# Substitutions in a minibinder against a Chryseolinea general stress protein

The starting design is a 91-residue minibinder that sits on its target, the FMN-binding split barrel domain-containing general stress protein from Chryseolinea, mainly through its first strand and second helix.

Target sequence: MESNIEKLKALVGKCRVGMLGCWEDEETPIRFRPMSHVDVDDSGNLWFFTSADPEKMEQLKKHPAIQLTYSCENESTYLNISGAAHLSTNKGKMRELFNPYVKAWFPRGLEDPGIALLVVRPLEVEYWVSDENKMLQNQRLMGREEAIGAKDLHGKLHV

Starting design: SVIAEVEIEYPDGSSAEMSLDRDGVAVVTIKANGKTVNLKIYLSKYDDPDKEIEKQFSELYEKYKDDEQIRKMLNFLYFMMLMFAKMFRRS

Computed backbone of the complex, before any changes:
């Protein structure tokens, strides 16, 4: 039996880059930025390296809600994730997760004073799985009146 | 006033952008391969905006079936638009 966390790890494991949106305040639009997770842990948290200045840290404390979208065309897998996020400056965890791809964004590595970890806790994951790039057609088939073959094509996980 | 947006510029000069405002007006622009793809949906006009989103993106997906790059961008923006619509319903 596959738990919701195990299914989440399997789905996200197919993906490299997501679009992450955070709310900064009521008057600014949520803006999505590309981010690549470095880990999906056994508690279902997603880990990202990020730049964290004091303003971003304070904004995230006030507005921890996030949206995260993955579009994994090579695996015909798409995810919309709603959840909450926080920052971590745990140096041990950073050393554990650091890799060469992160160095491209942080050339000074862990010596960069602004480097931090963004930890995303998913609350709801909506997913779509399709064969051979027919996702838009499958979405029509998975609509209210066209759910034939939908058992493994569209679903939600509550984590 | 805009409540959500995404803007992407690719190395080859192509681009994709999408926005949603407080009145539920969603706008998409894709520029690729010398073509411009535009979409505008008034989400507040529909009891089930997800069905209208699916319909309009599916029509564009079929229209540009010979253009792999535009189709990939449409797939990506379709799922982002579903997320934008969810945020609009909750705002």
């Amino acid at each position: 039996m596959e738990s919701n966390i195990e299914k989440l790890k399997a789905l996200v494991g197919k993906c490299r880059v997501g679009m992450l949106g955070c709310w900064e305040d009521e008057e600014t639009p949520i803006r999505f930025r590309p981010m690549s997770h470095v880990d999906v842990d056994d508690s279902g948290n997603l880990w990202f390296f990020t730049s964290a200045d004091p303003e971003k840290m304070e904004q995230l404390k006030k507005h921890p809600a996030i949206q995260l979208t993955y579009s994994c065309e090579n695996e015909s897998t798409y995810l919309n994730i709603s959840g909450a996020a926080h920052l971590s400056t745990n140096k041990g965890k950073m050393r554990e997760l650091f890799n060469p791809y992160v160095k491209a964004w942080f050339p000074r590595g862990l010596e960069d004073p602004g480097i931090a970890l963004l930890v995303v806790r998913p609350l709801e994951v909506e997913y779509w799985v399709s064969d051979e790039n027919k996702m838009l057609q499958n979405q029509r088939l998975m609509g209210r009146e066209e759910a034939i073959g939908a058992k493994d094509l569209h679903g939600k996980l509550h984590v | 006033s805009v409540i959500a947006e995404v803007e992407i510029e690719y190395p080859d000069g192509s681009s994709a952008e999408m926005s949603l405002d407080r009145d539920g007006v969603a706008v998409v622009t894709i520029k690729a391969n010398g073509k411009t793809v535009n979409l505008k949906i008034y989400l507040s006009k529909y009891d089930d905006p997800d069905k209208e989103i699916e319909k309009q993106f599916s029509e564009l997906y079929e229209k540009y079936k010979d253009d792999e790059q535009i189709r990939k961008m449409l797939n990506f923006l379709y799922f982002m638009m579903l997320m934008f619509a969810k945020m609009f319903r909750r705002s």

The strand forms backbone hydrogen bonds with target I30 and F32, while the helix covers a patch that includes target M19, F32, T69, Y78 and W128. Every structure and binding effect here, however plausible, is a prediction and has not been measured. Each trial modifies the incumbent, the best design so far, and is compared with it.

## Trial 1: A to D at position 4

Q: What does aspartate do here in the binder's first strand?

A: The variant underperforms in silico. A4 only grazes target P29 and I30, and with D4 there is no reliable pose. Aspartate is a poor strand former and may disturb the backbone pairing. The starting design stays.

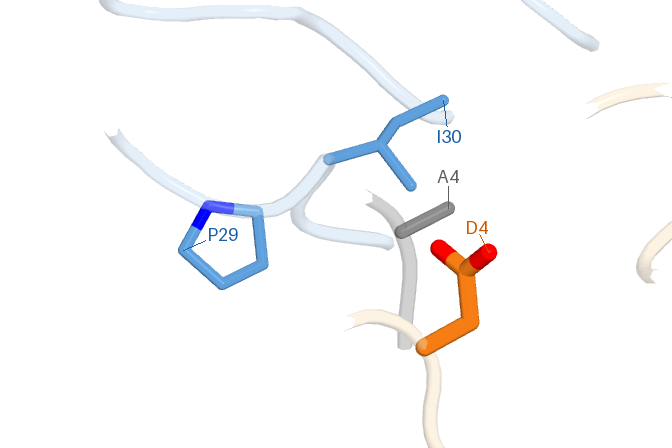
A to D at position 4 near target P29 and I30, with the old side chain gray, the new one orange and target residues blue. These views use one predicted model apiece and draw its polar contacts as dashes; the discussion ignores those that don't recur across predictions.

## Trial 2: I to L at position 3

Q: Does exchanging one isomer for another in that strand matter?

A: Predicted binding is stronger, and L3 is carried forward. It keeps the backbone hydrogen bond to target I30 and reaches target W23, which binder M87 stops touching. Leucine branches farther from the backbone and may fit that ring better, although the contact does not always recur.

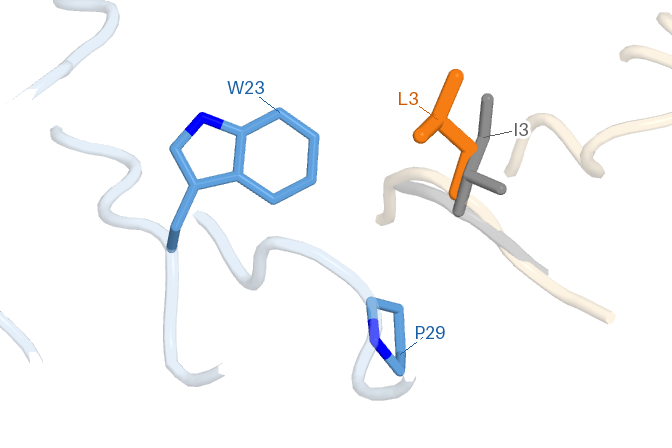
I to L at position 3, with target W23 and P29.

## Trial 3: E to D at position 7 and Y to L at position 61

Q: How do smaller residues in the first strand and first helix fare?

A: The pair outperforms the incumbent in silico, and both are kept. Position 7 has no stable target contact either way, and L61 gives up the tyrosine's packing against target L136. Elsewhere, binder F76 gains target T69 and Y70, and binder K72 moves from target E73 to E75. The second helix may settle better, but neither substitution can be credited alone.

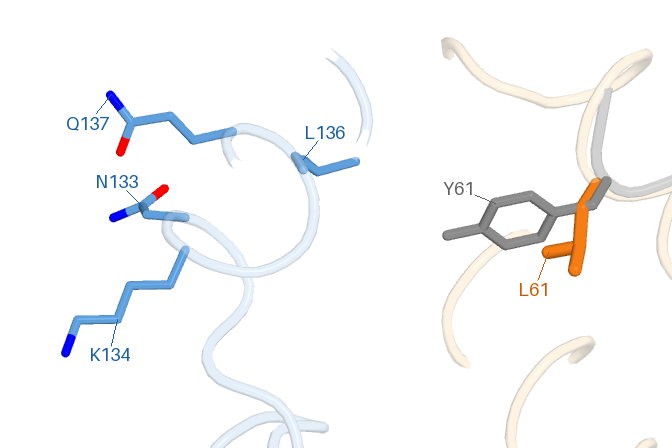
Y to L at position 61, with target N133, K134, L136 and Q137.

## Trial 4: F to A at position 76 and M to H at position 80

Q: What follows from this pair in the second helix?

A: Predicted binding is far weaker, with no dependable pose, so both are discarded. F76 lay against target M19, T69, Y70 and S71, and M80 against target M19, F32 and T69. Removing a ring and adding a polar side chain probably spoils this shared hydrophobic patch.

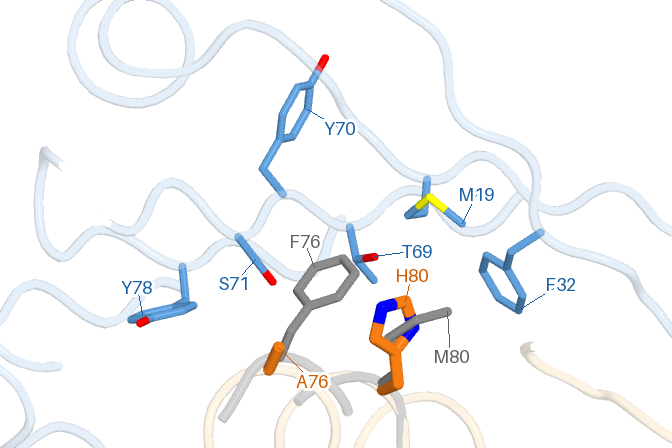
F to A at position 76 and M to H at position 80, with target M19, F32, T69 and Y78.

## Trial 5: E to M at position 54

Q: How does methionine in place of a charge affect the first helix?

A: It underperforms badly in silico and is dropped. M54 touches target M142, where E54 had no lasting contact. However, binder F76 loses target T69 and Y70, and binder K72 returns to target E73. The peripheral contact may come at the expense of the central fit.

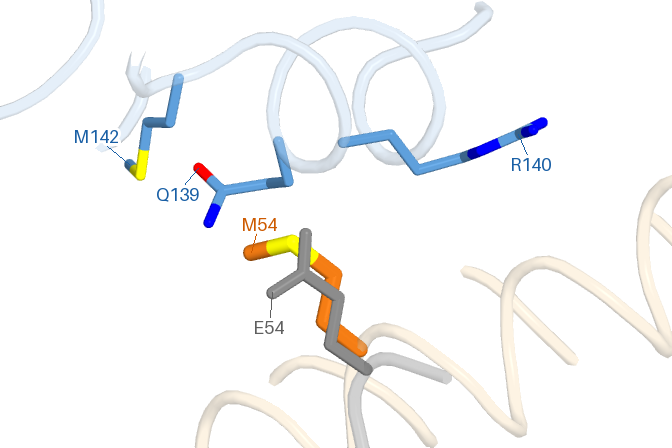
E to M at position 54, with target Q139, R140 and M142.

## Trial 6: V to E at position 27

Q: What happens with glutamate in the third strand?

A: Predicted binding becomes much weaker, and V27 stays. The valine has no consistent target contact, yet the variant lacks a credible pose. Contacts do not explain this; the charge may destabilize the binder's own fold.

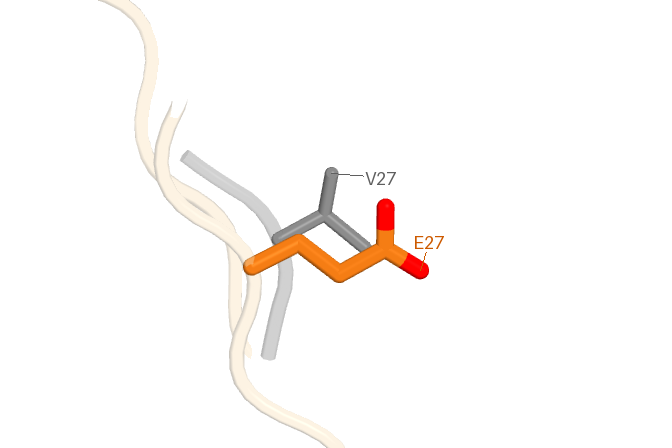
V to E at position 27, with no target residue close enough to be drawn.

## Trial 7: L to S at position 3 and F to M at position 79

Q: What comes of serine in the first strand and methionine in the second helix?

A: Together they underperform by a wide margin in silico, and neither is kept. S3 retains the backbone bond to target I30 and touches target P29. Like F79, M79 packs against target Y78 and W128 and bonds through its backbone to target N80. But binder F76 loses target T69 and Y70, and binder M87 loses target I30. Reduced hydrophobic bulk at either position could loosen the fit.

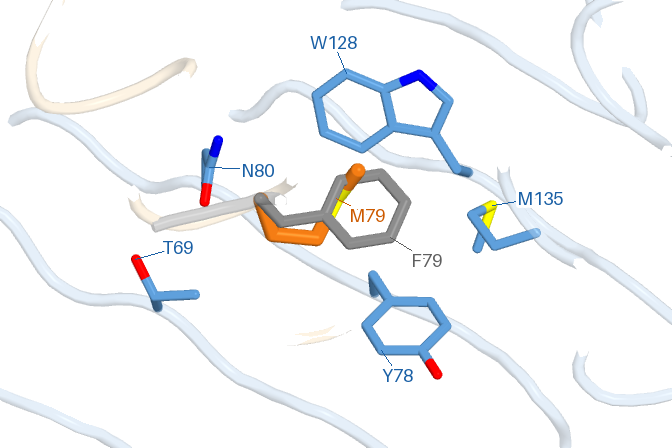
F to M at position 79, with target T69, Y78, N80 and W128.

## Trial 8: M to L at position 87

Q: Is leucine equivalent to methionine late in the second helix?

A: Predicted binding is far weaker, so M87 remains. Methionine reaches target I30, F32 and Q67, whereas leucine holds only Q67, and binder F76 again loses target T69 and Y70. This site seems to need a long, flexible side chain.

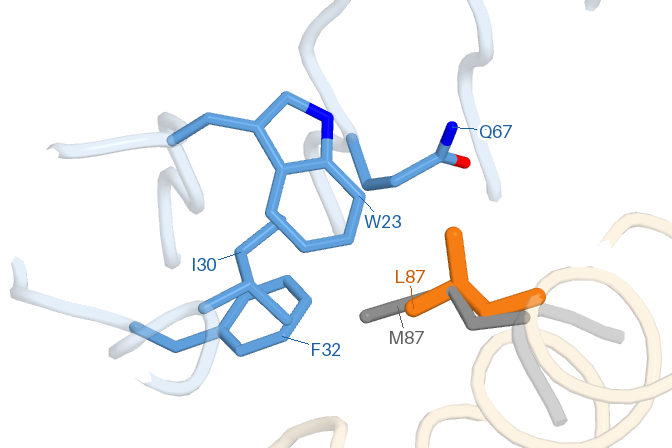
M to L at position 87, with target W23, I30, F32 and Q67.

## Trial 9: E to V at position 5

Q: How does valine, a good strand former, perform in the first strand?

A: It underperforms heavily in silico, yields no trustworthy pose and is set aside. E5 pairs its backbone with target I30 and F32, while its side chain lies along target R31 and forms a salt bridge with it. Valine cannot supply that charge pairing, which may anchor the strand.

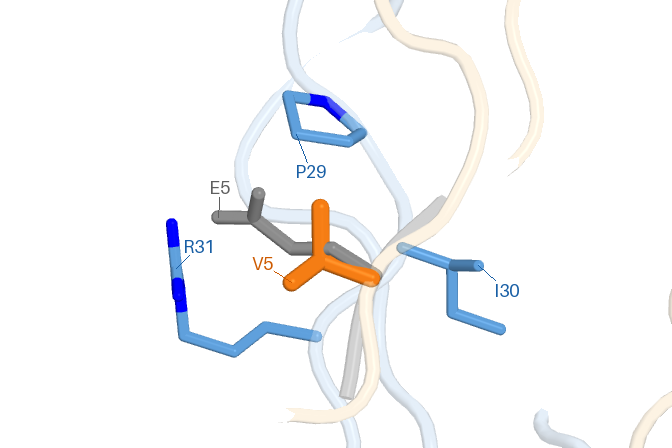
E to V at position 5, with target P29, I30 and R31.

## Trial 10: K to L at position 72 and K to R at position 86

Q: What results from replacing these lysines on the second helix?

A: The result is much weaker predicted binding and no reliable pose, so both lysines stay. K72 rested against target E75, and K86 formed a salt bridge with target E124. Leucine removes a charge beside an acid, and arginine keeps the charge but changes its shape. Either could be responsible.

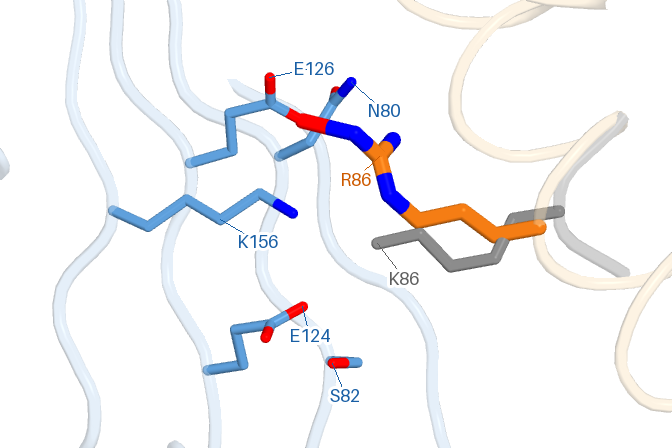
K to R at position 86, with target N80, S82, E124 and E126.

## Trial 11: E to D at position 5 and R to M at position 71

Q: How does a shorter acid in the strand combine with methionine in the second helix?

A: In silico, the pair underperforms severely and is not retained. No convincing pose emerges. R71 only brushed target E75, while E5 held the salt bridge to target R31. Aspartate may be too short, which would fit the valine result, but M71 could also contribute.

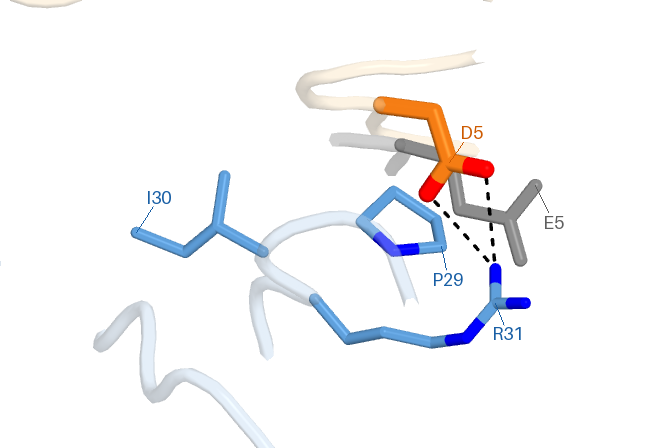
E to D at position 5, with target P29, I30 and R31.

## Trial 12: L to F at position 3 and M to Q at position 83

Q: What do an aromatic ring in the first strand and an amide in the second helix bring?

A: This variant outperforms the incumbent in silico and replaces it. F3 keeps the backbone bond and packs against target W23 and I30. Q83 preserves methionine's contacts with target Q67 and N80 and adds hydrogen bonds to the backbone of target L68 and I81. Binder K86 gains a hydrogen bond to target S82, though binder I8 loses target M19 and binder F76 loses target Y70. Either substitution could account for the gain.

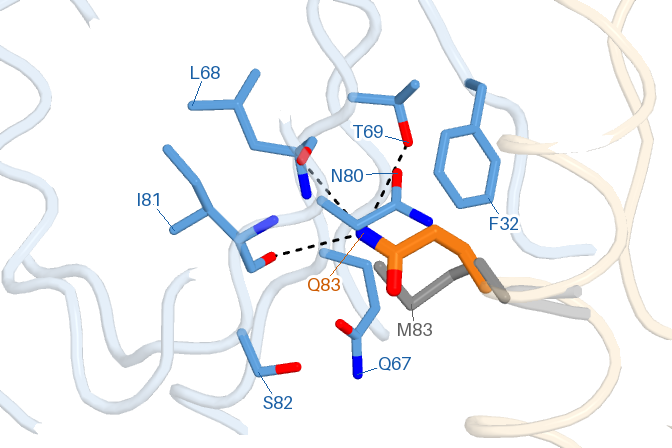
M to Q at position 83, with target Q67, L68, N80 and I81.

## Trial 13: L to F at position 61 and F to Y at position 76

Q: How does the design respond to a new aromatic residue in each helix?

A: Predicted binding is weaker, and the incumbent stands. Unlike L61, F61 reaches target N138, L141 and M142. Y76 keeps target M19 and S71 but loses target T69 and Y78. The pose shifts, trading binder K72's salt bridge to target E75 for bridges from binder K86 and R90 to target E126 and E124, respectively. Either the added hydroxyl or the new ring may displace the helix.

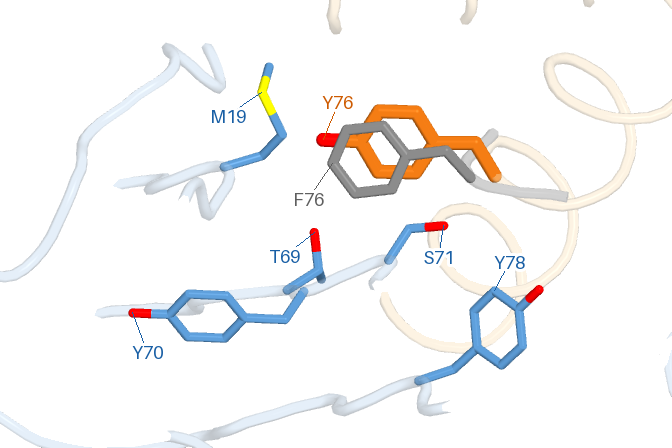
F to Y at position 76, with target M19, T69, S71 and Y78.

## Trial 14: F to L at position 3 and F to W at position 79

Q: What if the strand regains leucine while the second helix takes tryptophan?

A: The combination underperforms greatly in silico, with no dependable pose, and both phenylalanines stay. F3 lay against target W23 and I30, and F79 against target Y78 and W128. Since earlier incumbents tolerated L3, crowding by W79 is the likelier cause, though it is not tested alone.

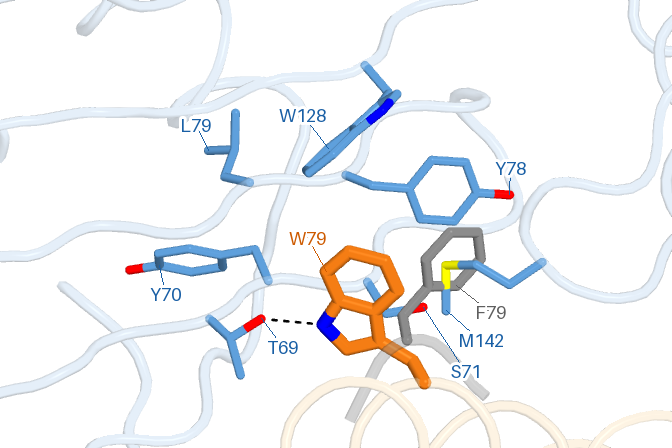
F to W at position 79, with target T69, Y78 and W128.

## Trial 15: Q to G at position 83

Q: What is the effect of removing this side chain from the second helix?

A: Predicted binding is stronger, and G83 is kept. Glycine scarcely touches target Q67 and N80 and gives up glutamine's hydrogen bonds. Binder K72 also loses its salt bridge to target E75, and binder K86 its bond to target S82. These losses do not explain the gain, especially as glycine usually destabilizes helices. Less bulk may let the helix sit more comfortably.

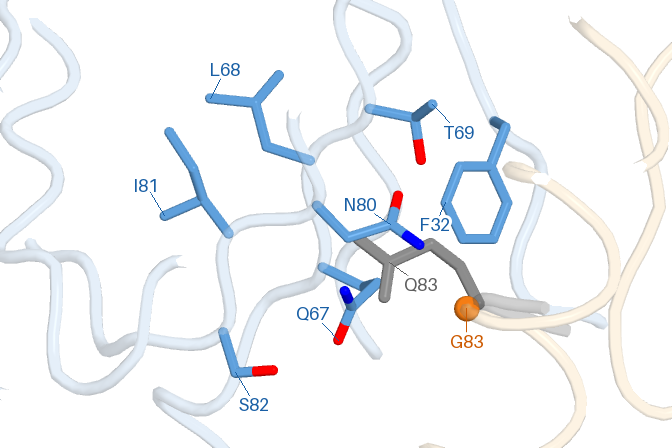
Q to G at position 83, with target F32, Q67, L68, N80 and I81.

## The final design

The best design overall comes from trial 15 and carries F3, D7, L61 and G83. It far outperforms the starting design in silico, and its predicted interface is confident.

Final sequence: SVFAEVDIEYPDGSSAEMSLDRDGVAVVTIKANGKTVNLKIYLSKYDDPDKEIEKQFSELLEKYKDDEQIRKMLNFLYFMMLGFAKMFRRS

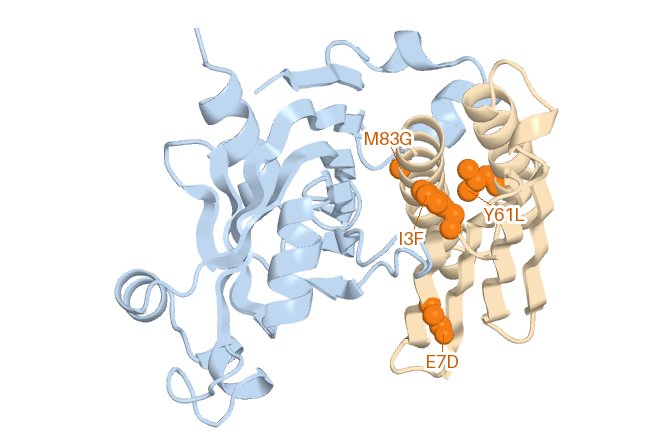
The final complex, with the target pale blue, the binder pale orange and side chains that differ from the start as orange spheres.

## What this target wants from a binder

The predictions favor a strand paired with target I30 and F32, carrying a large hydrophobic residue at binder position 3 beside target W23 and glutamate at position 5 to reach target R31.

On the second helix, they favor F76 and M80 over target M19 and T69, F79 against target Y78 and W128, and a flexible M87 reaching target I30 and F32. Lysines at 72 and 86 suit target E75 and E124, while glycine is preferred to glutamine at 83. The evidence for positions 3, 72, 76, 79, 80 and 86 comes wholly or partly from paired substitutions.

The predictions argue against acids at binder positions 4 and 27, valine at 5 and leucine at 87. They also caution against chasing peripheral contacts near target M142, which here coincide with poorer packing around binder F76.